User: An exposed phenylalanine stands out on a strand of ThiS, the bacterial sulfur carrier protein, where a 93-residue minibinder is modelled to sit.

The target is: MAHISFTPNLQRHLDVPELDVAAASVAEALDAAFASNPRLRGYLLDDQGRLRRHVAVFVDARQVDDRRRLSDPVGPSSEIFVVQALSGG

The starting binder is: SILARNRKTFKANLQALQQFAQEVKREYEAGELEESKPGLLYAFAYALLDAASKVFPSSAVRDWRRRMTAALDARDFDAILKVLRDMKVAFNN

Modelled complex:
Amino acid sequence: MAHISFTPNLQRHLDVPELDVAAASVAEALDAAFASNPRLRGYLLDDQGRLRRHVAVFVDARQVDDRRRLSDPVGPSSEIFVVQALSGG
Amino acid sequence: SILARNRKTFKANLQALQQFAQEVKREYEAGELEESKPGLLYAFAYALLDAASKVFPSSAVRDWRRRMTAALDARDFDAILKVLRDMKVAFNN
């Protein structure tokens, strides 16, 4: 199963744990995470379903570039990392 | 095992941050750095250090955290990359 982890600021705010998901794409992996924690969707995606500008997603060390489709492939050993920028340091 | 998972997650996060930090450095040197990138770099670096705490002794992580924080505050990309290289060497040993 693919493994999803989050930056500490995001984890603390939403109390969202790391999770393992069965998915073939970033979109599917995030949908599984949203099913487990519905509030996460609004923090990661805008009203058009695109990754917010201060959110980045990495799959196996490669940054997801297509912020709308989120179609990047995900395998059963993939590591997905979700980063929310710290505003104002 | 939990240790095997923690090591895998750390390795992936380290590789991702190395690539991201190099990208941020290139954008900065080109005068093209997006406003959100420094905040993303801070968040990612601290997340990596938290992942490291699950894999390495506290003395090593404390040293890396101190050096990384100073490098981030100074926007010293060579220092950021040096800390990441040292973490990679430690992981591979």
């Amino acid at each position: 199963m693919a493994h999803i982890s989050f930056t500490p600021n995001l984890q603390r705010h939403l109390d969202v744990p790391e999770l393992d998901v069965a998915a073939a794409s970033v979109a599917e992996a995030l949908d599984a995470a949203f099913a487990s924690n519905p509030r996460l969707r609004g923090y990661l995606l805008d009203d058009q379903g695109r990754l917010r500008r201060h959110v980045a997603v990495f799959v196996d060390a490669r940054q997801v570039d297509d912020r709308r489709r989120l179609s990047d492939p995900v395998g059963p050993s993939s590591e997905i990392f979700v980063v929310q920028a710290l505003s104002g340091g | 095992s939990i240790l095997a998972r923690n090591r895998k997650t750390f390795k992936a996060n380290l590789q991702a941050l190395q690539q991201f930090a190099q990208e941020v450095k290139r954008e900065y040197e080109a005068g093209e750095l997006e406003e959100s990138k420094p905040g993303l770099l801070y968040a990612f670096a601290y997340a990596l250090l938290d992942a490291a705490s699950k894999v390495f002794p506290s003395s090593a992580v404390r040293d890396w955290r101190r050096r990384m924080t100073a490098a981030l505050d100074a926007r010293d990309f060579d220092a950021i990359l040096k800390v990441l290289r040292d973490m990679k060497v430690a992981f591979n040993n």

How do they meet?

Model: The binder's first two helices lie against the target's strands, covering that residue, Phe58, along with Phe81 and Val83. All structures and binding changes here are computed predictions, with no laboratory measurement behind them. Each variant is compared with the template, the best design so far.

User: How does Ala12His/Gln19Arg change affinity for the target?

Model: It probably raises it, and both edits enter the template. In helix 1, Ala12 only rests against target Glu79, whereas His12 hydrogen-bonds to the backbone of Asp60, Ala61 and Glu79. Binder Gln19 grazes target Ala61 and Arg62; Arg19 lies against both and bonds to the Ala61 backbone, despite Arg62's like charge. Either edit, or both, could explain the gain.

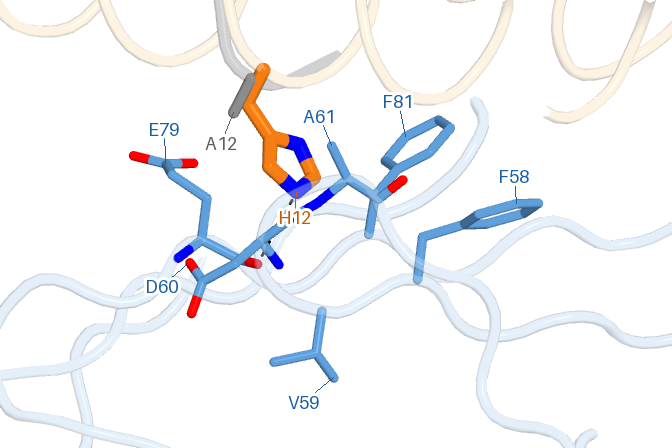
Ala12His, with the old side chain gray, the new one orange, and target residues including Asp60, Ala61 and Glu79 blue. Here and below, any dashes link polar atoms that lie close in one sampled model; a bond that most other predictions lack is treated as absent in the text.

User: Would Arg19Glu strengthen the binder's grip?

Model: No, the predicted grip is far weaker, so Arg19 stays. Glutamate might seem a good partner for target Arg62, but hardly reaches it. Its side chain also cannot donate the hydrogen bond to target Ala61, which may matter more than charge.

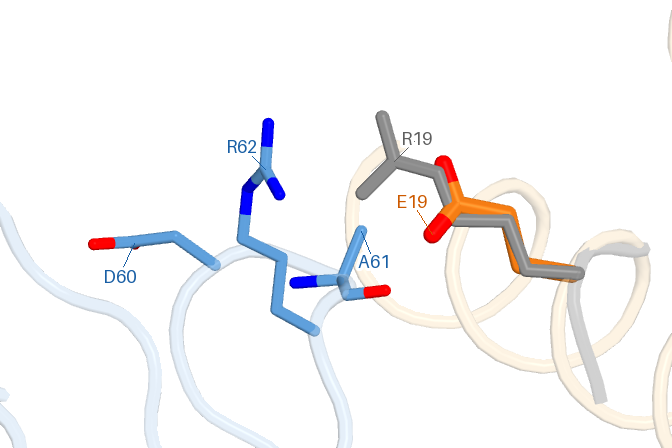
Arg19Glu beside target Asp60, Ala61 and Arg62.

User: Does Leu40Phe/Ala47Ser lose or gain affinity relative to the template?

Model: It loses much of its predicted affinity, and neither edit is kept. In helix 2, Phe40 retains leucine's contacts with target Val55, Ala56, Val83 and Ala85 and adds His54. Ser47, like alanine, meets target Thr7 and Phe81. However, binder Arg19 and Ser36 lose hydrogen bonds to the target backbone. The ring's bulk or the serine's polarity could be responsible.

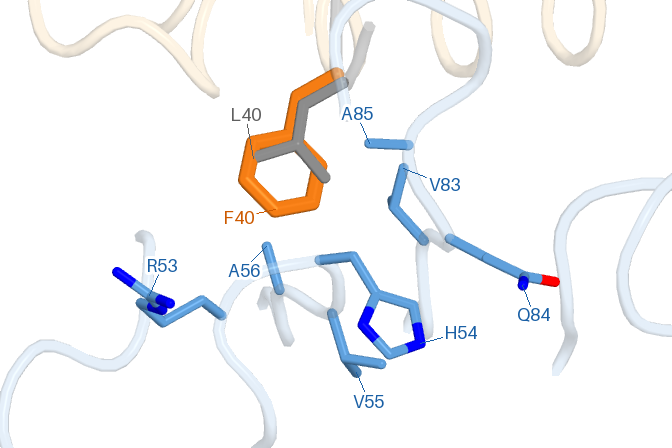
Leu40Phe among target His54, Val55, Ala56, Val83 and Ala85.

User: If Leu40Ile goes in, is the complex more or less stable?

Model: More stable, by prediction, and Ile40 joins the template. It keeps target Ala56 and Ala85 while giving up Val55 and Val83. Its branching may suit this surface better, though the contacts alone don't explain the gain.

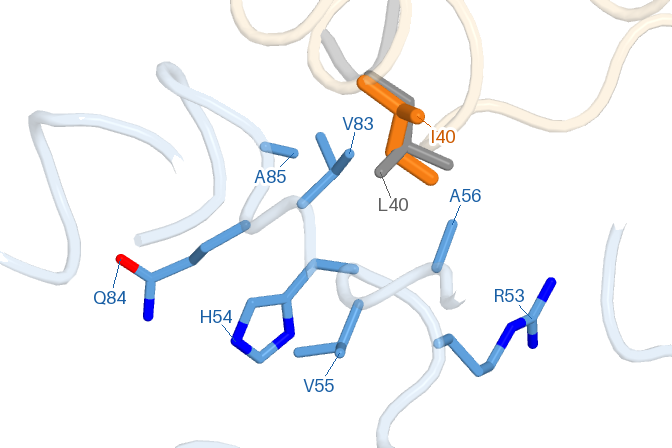
Leu40Ile near target Val55, Ala56, Val83 and Ala85.

User: Does Ala43Leu disrupt association with the target?

Model: Yes, modelled association is severely disrupted, so Ala43 remains. This helix 2 alanine nestles against target Ala85 and Leu86, while leucine meets only Ala85. Binder His12 also loses its bonds to target Asp60 and Ala61, suggesting that the extra bulk shifts the binder.

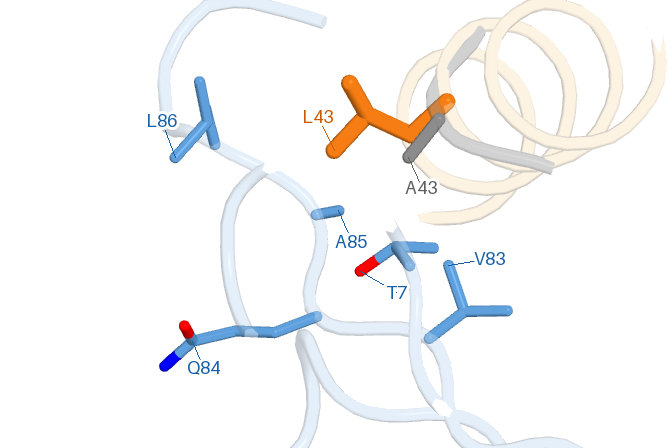
Ala43Leu beside target Val83, Ala85 and Leu86.

User: Does Ala16Gly weaken or strengthen binding?

Model: It weakens predicted binding and is dropped. Ala16 in helix 1 sets its methyl against target Phe58 and Ala61; glycine only brushes Ala61, and binder His12 loses hydrogen bonds. Removing the methyl probably leaves a gap and may loosen the helix.

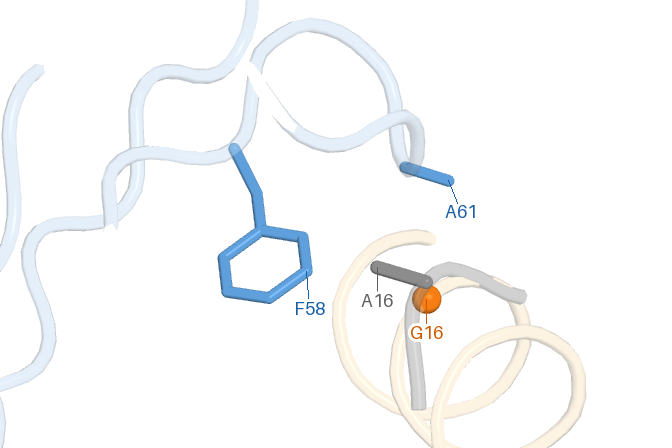
Ala16Gly opposite target Phe58 and Ala61.

User: How does Ile40Phe change affinity?

Model: It probably lowers it sharply, so Ile40 stays. The ring adds target His54, Val55 and Val83 to isoleucine's contacts, but helix 1 suffers: binder Ala16 leaves target Phe58, Phe20 leaves target Gln63, and Arg19 loses its hydrogen bond. Phenylalanine is thus unfavorable even without Ala47Ser, perhaps because it props the binder away.

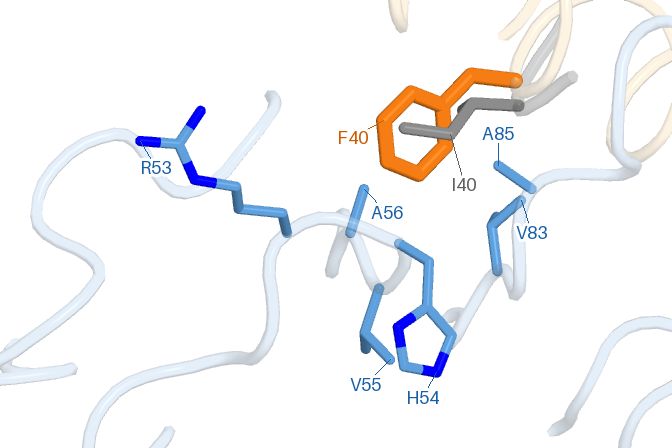
Ile40Phe among target His54, Val55, Ala56, Val83 and Ala85.

User: Would Ala16Met tighten the grip?

Model: No, the computed grip is much weaker, and the template stands. Methionine keeps alanine's contact with target Ala61 but loses Phe58, while binder Thr9 and His12 lose bonds to target Glu79 and Asp60, respectively. The space seems too shallow for a long side chain.

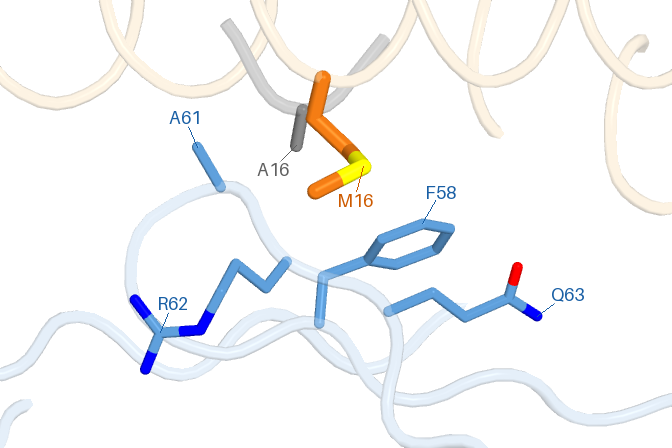
Ala16Met near target Phe58, Ala61, Arg62 and Gln63.

User: Does the His12Ser/Ala16Gln variant gain or lose affinity?

Model: It is predicted to lose a great deal, so both edits are discarded. Ser12 touches target Glu79 but makes none of histidine's bonds to the backbone. Gln16 gains a bond to the target's Ala61 backbone but leaves Phe58. Binder Lys8 and Thr9 also lose their holds. The edits' separate effects are unknown.

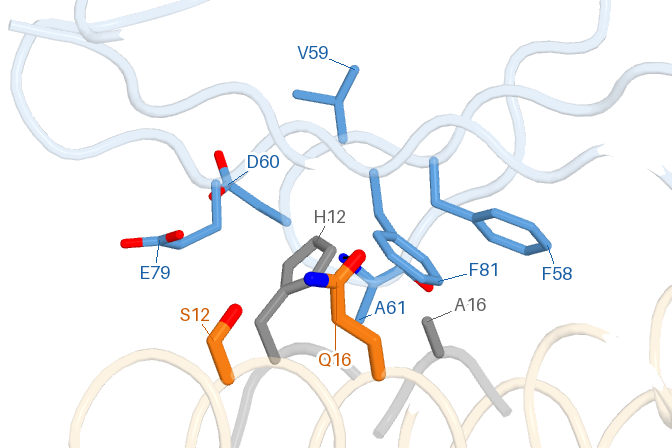
His12Ser/Ala16Gln facing target Phe58, Asp60, Ala61 and Glu79.

User: With Phe20Trp/Ile40Ser, would the complex be more or less stable?

Model: Far less stable, as modelled, and neither edit carries forward. In the template, Phe20 covers target Phe58 and Gln63, and Ile40 covers target Ala56 and Ala85. The variant cannot be placed reliably, so crowding by tryptophan or lost hydrophobic contact at serine is only conjecture.

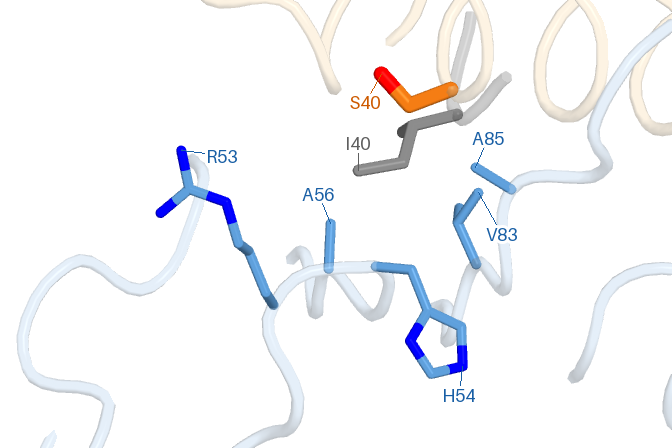
Ile40Ser with target His54, Ala56, Val83 and Ala85.

User: Does Asn13Gln disrupt association?

Model: No, predicted association improves, and Gln13 enters the template. Both amides lie against target Phe81 from helix 1. Binder Arg5 moves its salt bridge from target Asp20 to Glu79, while binder Lys8 and Thr9 lose hydrogen bonds. The longer side chain may fit the ring better, but these mixed changes offer no clear explanation.

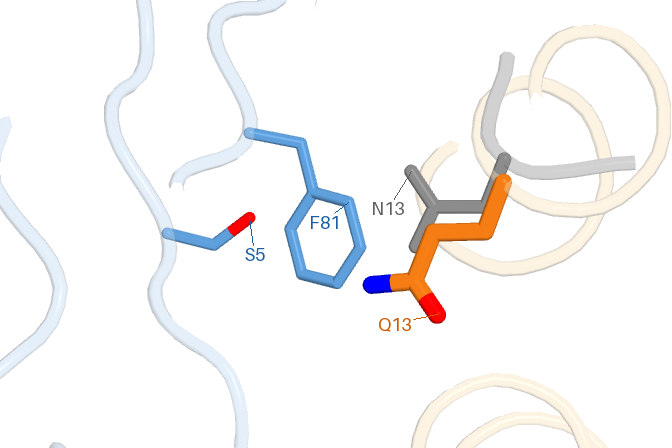
Asn13Gln beside target Ser5 and Phe81.

User: Does Phe44Tyr strengthen or weaken binding?

Model: It greatly weakens computed binding, so Phe44 remains. Either ring reaches from helix 2 to target Phe58, Phe81 and Val83, but with tyrosine, binder His12 loses bonds to target Asp60 and Ala61. A hydroxyl is probably hard to accommodate on this hydrophobic patch.

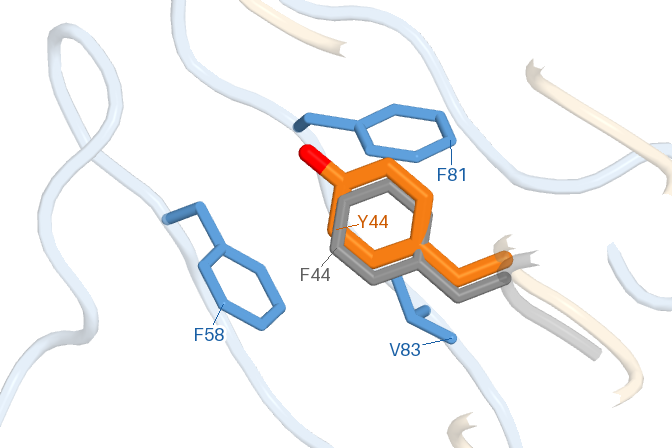
Phe44Tyr against target Phe58, Phe81 and Val83.

User: What does Glu23Gly/Glu35Gln do to affinity?

Model: It probably leaves it about unchanged, and the template stays as it is. Position 23 in helix 1 has no lasting target contact either way. Glu35, in a binder loop, only skims target Arg53, and Gln35 finds no steady partner, so little seems at stake.

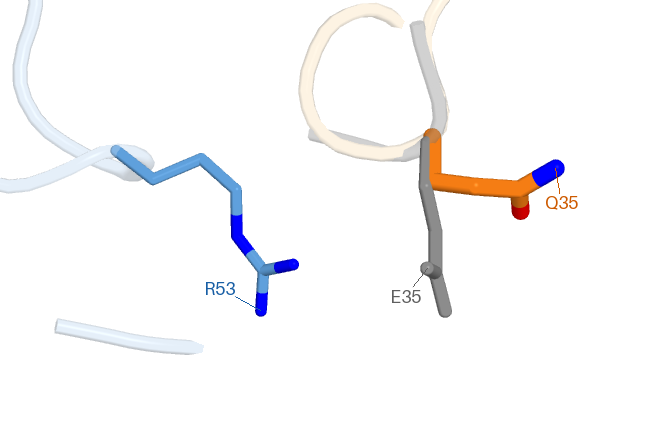
Glu35Gln with target Arg53.

User: Would Arg5Tyr strengthen the hold on the target?

Model: No, the expected hold is far weaker, so Arg5 is retained. Early in helix 1, tyrosine still lies against target His3 and adds hydrogen bonds to His3 and Glu18. These apparently cannot replace the salt bridge to target Glu79. Binder Asp50 also parts from target Pro8.

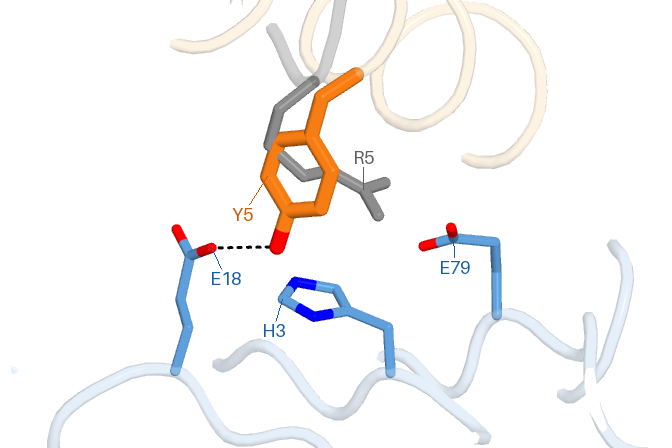
Arg5Tyr near target His3, Glu18 and Glu79.

User: Relative to the template, does Ala16Tyr lose or gain affinity?

Model: It loses heavily in the prediction, and Ala16 stays. Tyrosine keeps target Ala61 but trades Phe58 for Asp60, which binder His12 then no longer holds. As with methionine, the side chain seems too large for this spot.

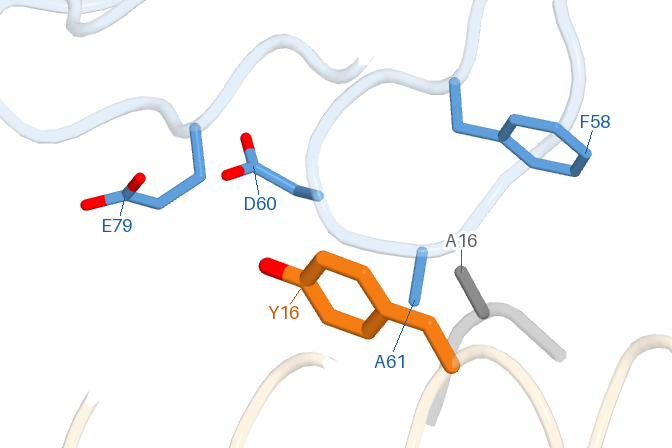
Ala16Tyr beside target Phe58, Asp60, Ala61 and Glu79.

User: Would Ala47Leu make the complex more or less stable?

Model: Less stable, as computed, so it is not kept. Ala47 touches target Thr7 and Phe81, whereas leucine retains only Thr7. Helix 1 gains some hydrogen bonds but loses others, along with Arg5's salt bridge, suggesting that the larger residue nudges the binder out of position.

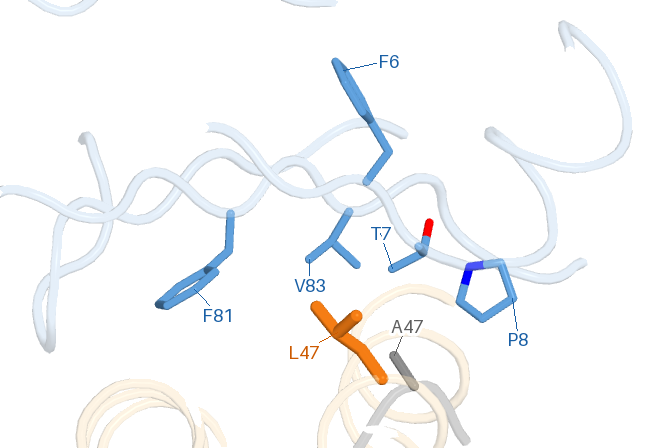
Ala47Leu near target Thr7, Pro8 and Phe81.

User: Which design ranks highest overall?

Model: The one carrying Ala12His/Asn13Gln/Gln19Arg/Leu40Ile. It is predicted to bind far better than the starting binder, with a confidently modelled interface.

Its sequence is: SILARNRKTFKHQLQALQRFAQEVKREYEAGELEESKPGILYAFAYALLDAASKVFPSSAVRDWRRRMTAALDARDFDAILKVLRDMKVAFNN

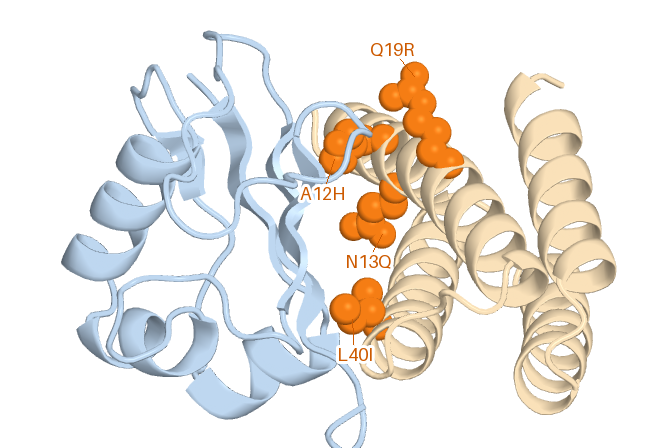
The whole final complex, with the target pale blue, the binder pale orange, and side chains that differ from the start as orange spheres.

User: What does this target want from a binder?

Model: The predictions favor a close hydrophobic fit with polar anchors around it. At the center, binder Phe44 covers target Phe58, Phe81 and Val83, flanked by binder Phe20 and Gln13. Isoleucine is the preferred residue of those tried at binder position 40, against target Ala56 and Ala85. Alanines at 16, 43 and 47 appear to let the helices sit close.

At the edges, the favored design has His12 and Arg19 hydrogen-bonding to the target backbone around Ala61, and Arg5 pairing with target Glu79. Binder Ser36 and Gly39 bond to the backbone of target Arg53 and Leu86, respectively.

The predictions argue against bulk at those alanines, glycine at 16, phenylalanine at 40, glutamate at 19, and tyrosine at 5 or 44. Extra contacts at one position are worth little if anchors elsewhere come loose.